Changing an antibody against an Immunity protein 35 domain

The surface this antibody Fv covers is mostly loops, bordered by helices that offer hydrophobic side chains and a glutamate. It belongs to an Immunity protein 35 domain-containing protein from Chryseobacterium.

Target sequence: MLTDNKMLDIANKYINEIGQEINIELEIPNDFIKKSYGNIYDYVAKDSTKHRLAGNGPFLVKNDVGTVIQFGTSDDIEYYIQGYEDGTWEPSSNGVWDPN

Starting antibody: VH: EVQLVQSGAEVKKPGSSVKVSCKASGGILFGFVDSWVRQAPGQGLEWMGAIILLEGITNYAQKFQGRVTITADESTSTAYMELSSLRSEDTAVYYCARGYELLEVLPYWGQGTLVTVSS VL: NFMLTQPHSVSESPGKTVTISCTRSSGSITDYYVQWYQQRPGSAPTTVIYEDDERPSGVPDRFSGSIDSSSNSASLTISGLKTEDEADYYCQSLGDDFTVTVFGGGTKLTVL

A model of the two together, with the target as the first chain:
């Protein structure tokens, strides 16, 4: 099982790739939600006075091999967490990112 | 780099429907928003609607509500715009444009598809 | 919901500066980013300004964008005007709920 530090490294790699694609520096706030299967992170623009993000939904880094699951923005985070856990919500293939 | 390739020109009769495809290649895996924008001869750009690909959620301009349907096929990386009950004033070049859910800009555009509605 | 109003046409000589305005009819121009697109005849639009004043890679620095909150408008300024700048220019912004996109009516730039 991956440590909190290793999952954070993966989370930073993930948002850095997004930031490179959109040409905006992104960062992960210190707070996260810990689950038995991984950690759930938010992200924001590093300079929020210059950049307003509209669709920055939270994402899960799984603690087995670090697969990233991008949650949506159309509902509260609790909808996605509960749906992921009970199988009533599945990520689209576009919302799954392999760290390697 | 994202590239968008649209289906070919079409000639349609009034009252029929047209379905234009837009195949994408390149870019990151998620966060895309595909917009459809048309341009009648000699006229400006007119936004028709968009689909948020991660969740399949659509938003339509009020003018086209009830006549336009925007869909996407994730397995082929192709978005579709279908416009029904065609009239002669629907003659236009139809563009697909791709942006990111995080951003408000449309940086990538297809080549355009001419749809001619004639009786 | 709202309109973005641009002048129908503008013209200016090579080497000079032109400014194209984009006025928002309702809501504040500062609440939503303004983008500018260039469209040459027979071609799809391309971005020349995004996020009010940012240039994409490859767009010359003689293109600049600005916002004037007092007139509720955005402006595209093209300095050192070249004949290749002759095109249609569109501003674009989002609606109040971020679910709709609106284009300005477009401005035909003629370089004499």

All structures and binding outcomes here are computed predictions, not measurements. Antibody residues are marked heavy or light and numbered sequentially along each chain. Each candidate is made from, and compared with, the best design so far, called the reference.

1. Q: How should we categorise heavy leucine 54 to tryptophan: affinity-enhancing, affinity-reducing or affinity-neutral? A: Affinity-reducing, by prediction. Heavy Leu54, in CDR-H2, grazes target Gln70, Phe71, Gly72, Ser92 and Gly95. The candidate cannot be placed reliably on the target, so we can only infer that the large indole ring suits this spot poorly. The starting design remains the reference.

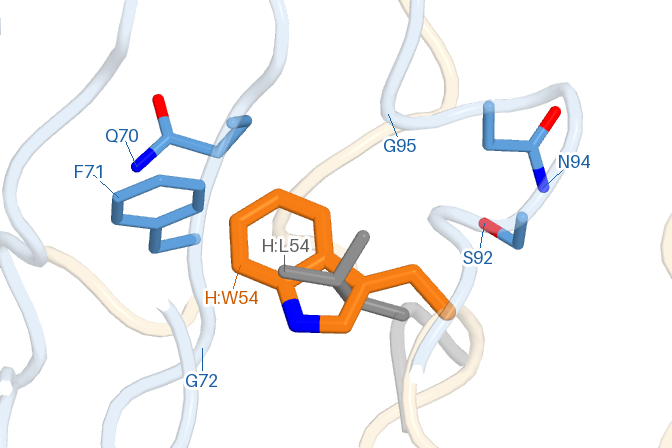
Heavy leucine 54 (gray) to tryptophan (orange), with target residues including Gln70, Phe71 and Ser92 in blue. The close-ups each come from a single predicted structure, whose polar contacts are dashed; some don't hold up in repeat predictions, and the text doesn't count them.

2. Q: Does heavy tyrosine 108 to leucine make this antibody a better binder? A: No, it is predicted to be a worse one. Heavy Tyr108, in CDR-H3, only brushes target Glu21, and the leucine version has no dependable bound structure. So faint a contact does not explain the loss, though the ring may help support its own loop. We keep tyrosine.

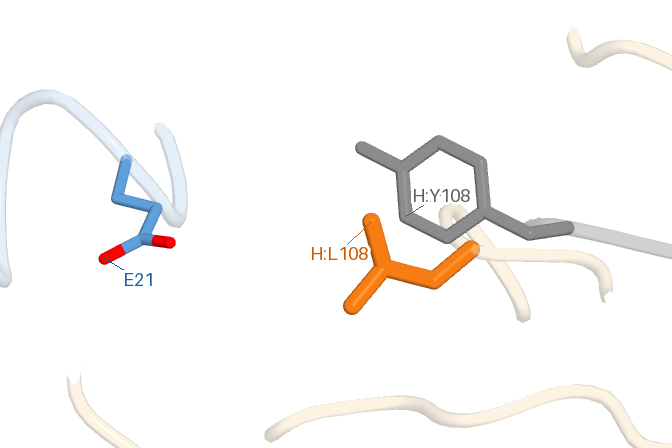
Heavy tyrosine 108 to leucine, with target Glu21.

3. Q: Is heavy leucine 54 to proline harmful or helpful? A: Harmful, the prediction suggests. Leucine lies loosely against the target around Gly72 and Ser92, whereas the placement with proline is uncertain. Proline restricts the backbone and lacks an amide hydrogen. Taken with tryptophan, it suggests that this position prefers moderate bulk on an unstrained loop. Leucine stays.

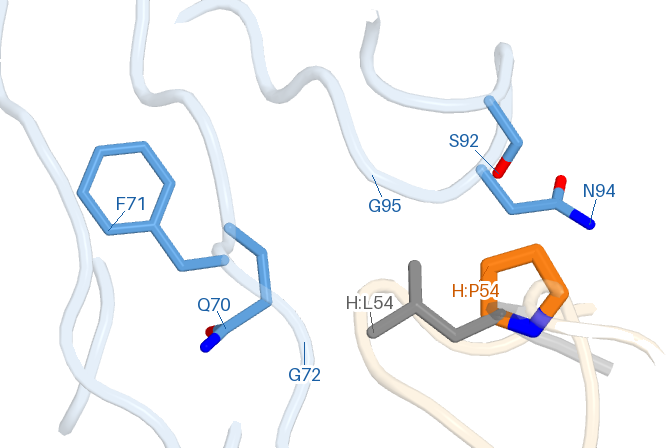
Heavy leucine 54 to proline, with target Gln70, Gly72 and Ser92.

4. Q: Will heavy leucine 29 to asparagine, with heavy glutamate 55 to valine, let the antibody engage the target more strongly? A: No, less strongly, as modelled. Heavy Leu29, in CDR-H1, has no consistent partner here. Heavy Glu55, in CDR-H2, rests against target Gly72 and Tyr80, hydrogen-bonding to the Thr73 and Ser74 backbone and the Ser74 and Tyr80 hydroxyls. Valine's side chain cannot form those bonds, a plausible cost, but the changes come together and yield no trustworthy complex. Neither is kept.

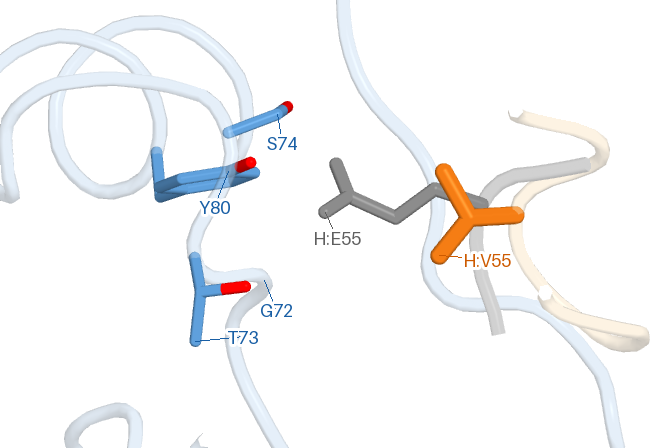
Heavy glutamate 55 to valine, overlaid on the reference pose, with target Gly72, Thr73, Ser74 and Tyr80.

5. Q: Is light tyrosine 32 to lysine affinity-enhancing, affinity-reducing or affinity-neutral? A: Affinity-enhancing, as computed. Either side chain at this CDR-L1 position only skims target Arg52, so direct contact does not explain the gain. Elsewhere, the heavy Leu54 backbone gains a hydrogen bond to target Ser92, and heavy Glu101 trades packing against target Gly55 for a backbone bond to it. Heavy Leu102 also loses its packing there, and light Asp31 loses its bond to target Arg52. This candidate becomes the reference.

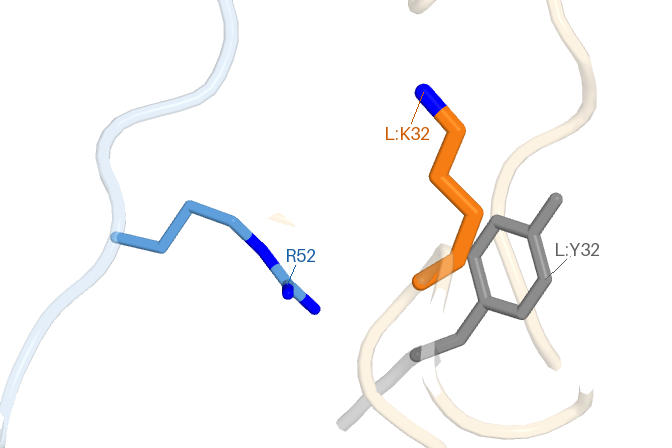
Light tyrosine 32 to lysine, with target Arg52.

6. Q: Does light phenylalanine 98 to isoleucine make a better binder? A: Yes, it is predicted to. In CDR-L3, the phenylalanine leans on target Thr73, while isoleucine meets target Ala54 instead. A compact hydrocarbon probably suits alanine's methyl group better than a ring suits the partly polar threonine. Heavy Glu74, in the framework, gains contacts with target Ser92 and Ser93, while heavy Leu54 loses its bond to target Ser92. The change is carried forward.

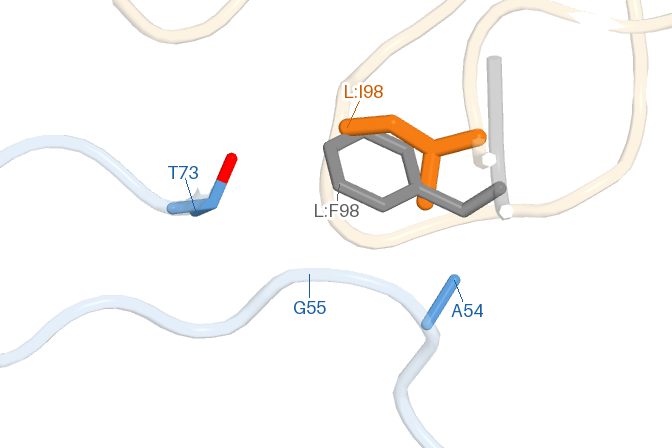
Light phenylalanine 98 to isoleucine, with target Ala54, Gly55 and Thr73.

7. Q: Is heavy glutamate 55 to phenylalanine, together with light glutamate 51 to tyrosine, harmful or helpful? A: Very harmful, by prediction. Heavy Glu55 bonds to target Thr73, Ser74 and Tyr80, and light Glu51, in CDR-L2, bonds to target His51. Replacing these carboxylates with bulky rings plausibly disrupts both polar sites, but no reliable arrangement emerges and we cannot divide the blame. The reference stands.

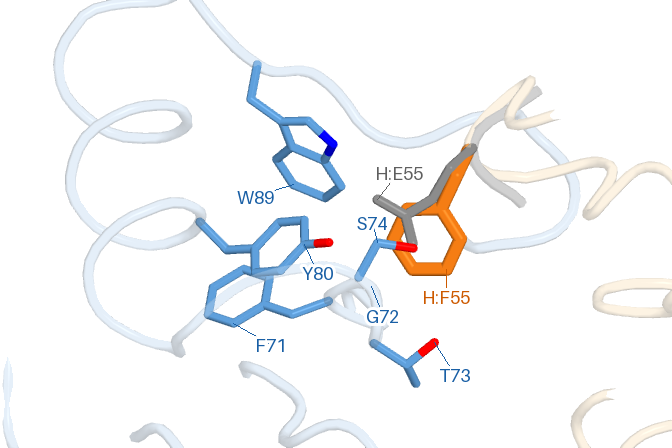
Heavy glutamate 55 to phenylalanine, overlaid on the reference pose, with target Thr73, Ser74, Tyr80 and Trp89.

8. Q: Will heavy leucine 102 to glycine let the antibody engage more strongly? A: No, far less strongly, as modelled. Heavy Leu102, in CDR-H3, nestles among target Ile22, Tyr43, Leu53 and Asn56, with a backbone hydrogen bond to Ala54. How the glycine version would sit is unclear. Removing the side chain probably empties a largely hydrophobic site and loosens the loop. We keep leucine.

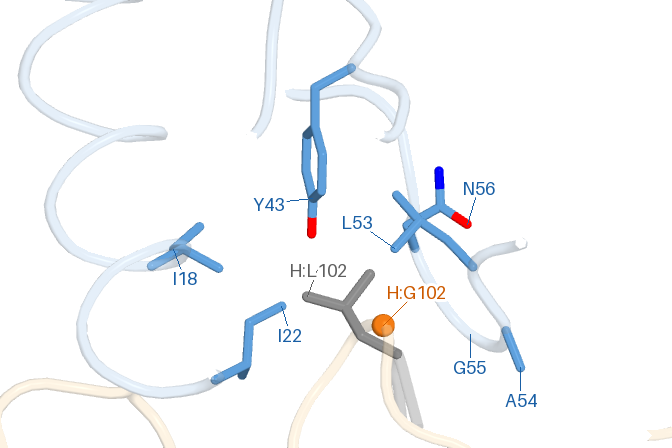
Heavy leucine 102 to glycine, with target Ile22, Tyr43, Leu53 and Asn56.

9. Q: Where does heavy glutamate 101 to isoleucine belong: affinity-enhancing, affinity-reducing or affinity-neutral? A: It is predicted to be affinity-reducing. This CDR-H3 residue keeps its backbone bond to target Gly55, but isoleucine cannot replace the carboxylate's hydrogen bond to target Thr73, which likely contributes to the loss. Heavy Glu74 also loses contacts with target Ser92 and Ser93, although heavy Leu54 regains its bond to the former. The reference is unchanged.

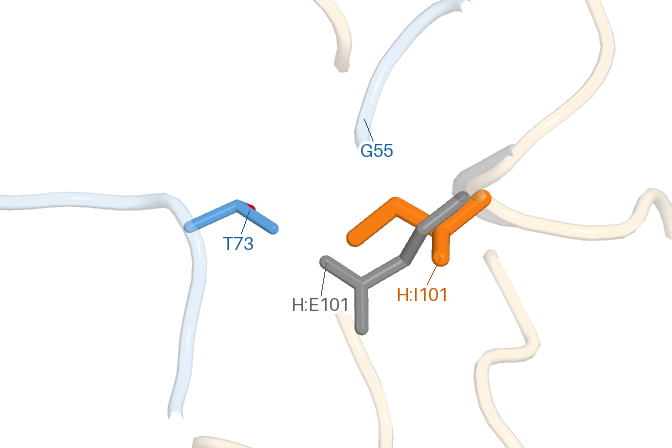
Heavy glutamate 101 to isoleucine, with target Gly55 and Thr73.

10. Q: Do heavy isoleucine 28 to leucine and heavy tyrosine 100 to lysine make a better binder? A: No, a far worse one, by prediction. In CDR-H1, heavy Leu28 presses against target Glu21, which isoleucine only grazes. In CDR-H3, heavy Lys100 still lies against target Glu21 and Ile22, replacing tyrosine's hydrogen bond to that glutamate with a salt bridge. Heavy Leu54 and Glu74 gain contacts with target Asn94, but heavy Phe30, Glu55 and Glu74 lose packing against target Tyr14, Tyr80 and Ser92, respectively. Perhaps the salt bridge cannot repay a poorer overall fit. Both changes are dropped.

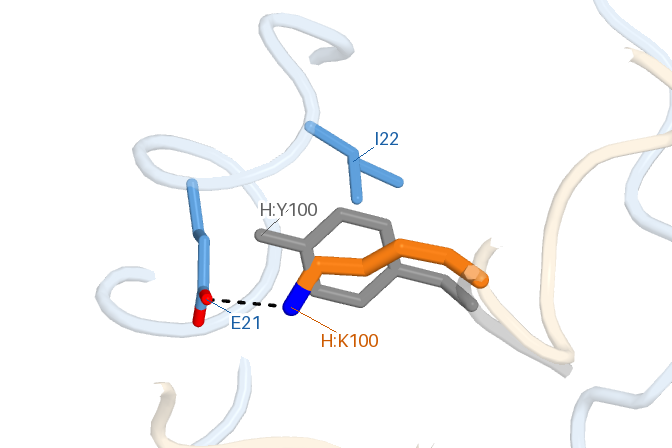
Heavy tyrosine 100 to lysine, with target Glu21 and Ile22.

11. Q: Is heavy leucine 53 to threonine, with heavy glutamate 104 to serine, harmful or helpful? A: Very harmful, as computed. Heavy Leu53, in CDR-H2, brushes target Ser92, and threonine brushes Asn94 as well. Heavy Glu104, in CDR-H3, skims target Arg52 and Ala54, whereas serine makes no lasting contact. Heavy Leu54 gains a bond to target Ser92, but heavy Glu74 loses its packing there and heavy Glu55 loses its bond to the target Ser74 backbone. Lost attraction to the arginine may matter, but these modest shifts hardly explain so large a drop. Neither change is kept.

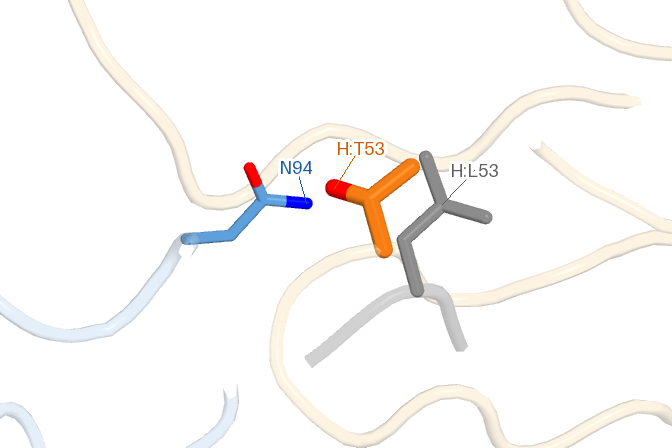
Heavy leucine 53 to threonine, with target Asn94.

12. Q: Will heavy glutamate 55 to histidine let the antibody engage more strongly? A: No, it is expected to engage far less strongly. Histidine leaves target Gly72, Thr73, Ser74 and Tyr80, instead bonding to Gln70 and Ser92 and resting against Trp89 and Pro91. Heavy Leu53 gains a backbone bond, while heavy Phe30 and Glu74 lose contacts. This lone change isolates position 55 and suggests that the new partners are a poor substitute for the carboxylate's network. Glutamate stays.

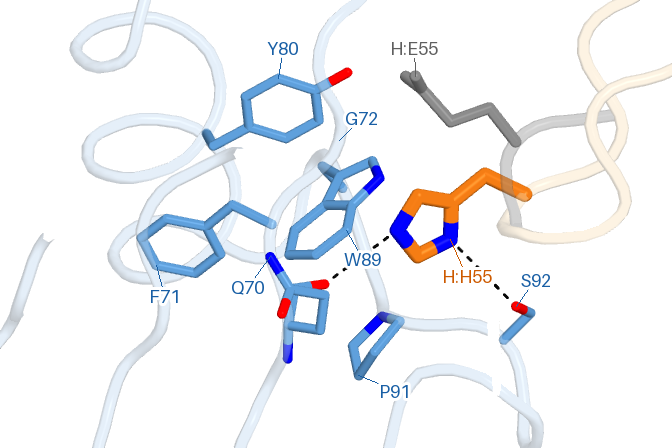
Heavy glutamate 55 to histidine, with target Gln70, Tyr80, Trp89, Pro91 and Ser92.

13. Q: How should we categorise heavy leucine 102 to isoleucine with light threonine 99 to serine: affinity-enhancing, affinity-reducing or affinity-neutral? A: Affinity-enhancing, as modelled. Heavy Ile102 keeps its contacts with target Ile22, Ala54 and Asn56, and exchanges Tyr43 and Leu53 for Gly55. Light position 99, in CDR-L3, has no regular target partner either way. Branching nearer the backbone may fit the target loop better, but the credit belongs to the pair. Both changes enter the reference.

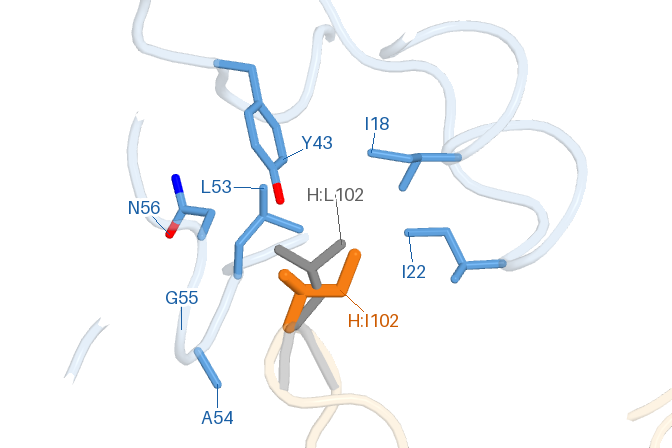
Heavy leucine 102 to isoleucine, with target Ile22, Ala54, Gly55 and Asn56.

14. Q: Do heavy leucine 29 to histidine and heavy glutamate 55 to valine make a better binder? A: No, a worse one, as computed. In this reference, heavy Leu29 lies against target Ile18 and Glu21, while histidine turns to target Asn94. Heavy Val55 still touches target Tyr80 but makes none of glutamate's hydrogen bonds. New contacts from heavy Ile28 to target Glu17 and Glu21, and from heavy Phe30 to the target Asn94 backbone, apparently fail to compensate. The reference holds.

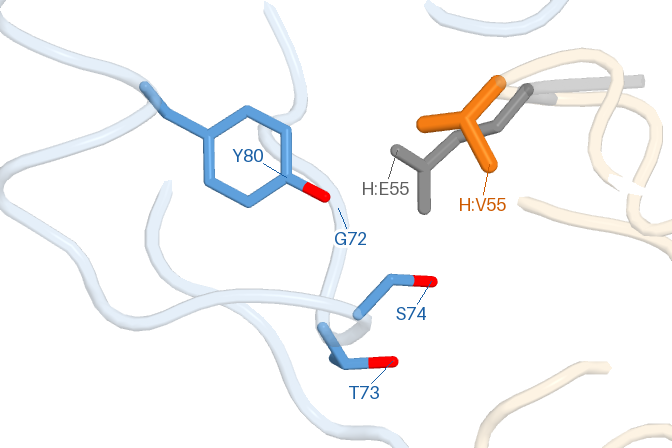
Heavy glutamate 55 to valine, with target Gly72, Thr73, Ser74 and Tyr80.

15. Q: Is heavy glutamate 55 to tyrosine, with light isoleucine 98 to tryptophan, harmful or helpful? A: Very harmful, by prediction. The pair removes the carboxylate bonded to target Thr73, Ser74 and Tyr80 and enlarges the side chain that meets target Ala54. Lost bonds and crowding are both plausible, but the bound structure is too uncertain to tell. Neither change is carried forward.

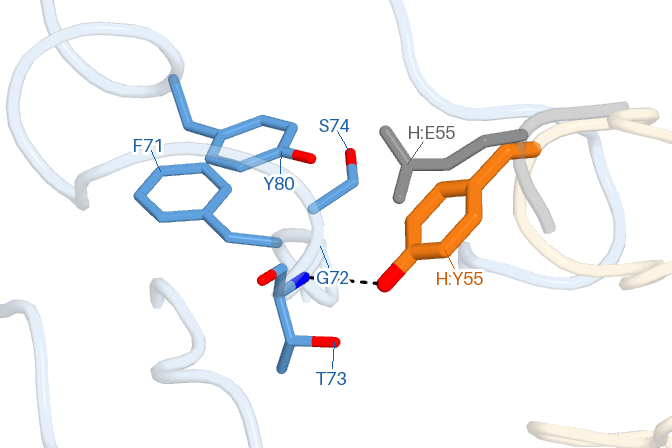
Heavy glutamate 55 to tyrosine, with target Gly72, Thr73, Ser74 and Tyr80.

The best design overall is candidate 13, predicted to bind far better than the start, with a confidently modelled interface. It carries light tyrosine 32 to lysine, light phenylalanine 98 to isoleucine, light threonine 99 to serine and heavy leucine 102 to isoleucine.

Final antibody: VH: EVQLVQSGAEVKKPGSSVKVSCKASGGILFGFVDSWVRQAPGQGLEWMGAIILLEGITNYAQKFQGRVTITADESTSTAYMELSSLRSEDTAVYYCARGYEILEVLPYWGQGTLVTVSS VL: NFMLTQPHSVSESPGKTVTISCTRSSGSITDKYVQWYQQRPGSAPTTVIYEDDERPSGVPDRFSGSIDSSSNSASLTISGLKTEDEADYYCQSLGDDISVTVFGGGTKLTVL

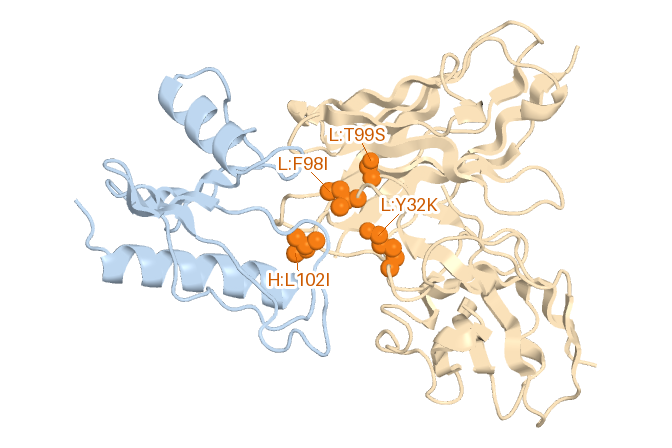
The whole final complex, with the target pale blue, the antibody pale orange and the side chains that differ from the start as orange spheres.

What, then, does this target want? The predictions favor hydrophobic cover around target Tyr14, Ile18 and Ile22, supplied by heavy Leu29, Phe30, Tyr100, Ile102 and Leu103, and a compact aliphatic residue at light 98 against target Ala54. They favor carboxylates at heavy 55, facing target Thr73, Ser74 and Tyr80, and at heavy 101, facing target Thr73. In the final model, heavy Tyr100 also bonds to target Glu21, heavy Glu74 to target Ser93, light Thr30 and Tyr33 to target Arg52, and light Glu51 to target His51. Lysine is preferred to tyrosine at light 32, for unclear reasons.

The predictions argue against replacing heavy Glu55 with valine or a ring, though only histidine is tested alone, and against stripping the side chain from heavy 102. They also disfavor tryptophan or proline at heavy 54 and leucine at heavy 108, so a residue with little target contact is not necessarily free to change.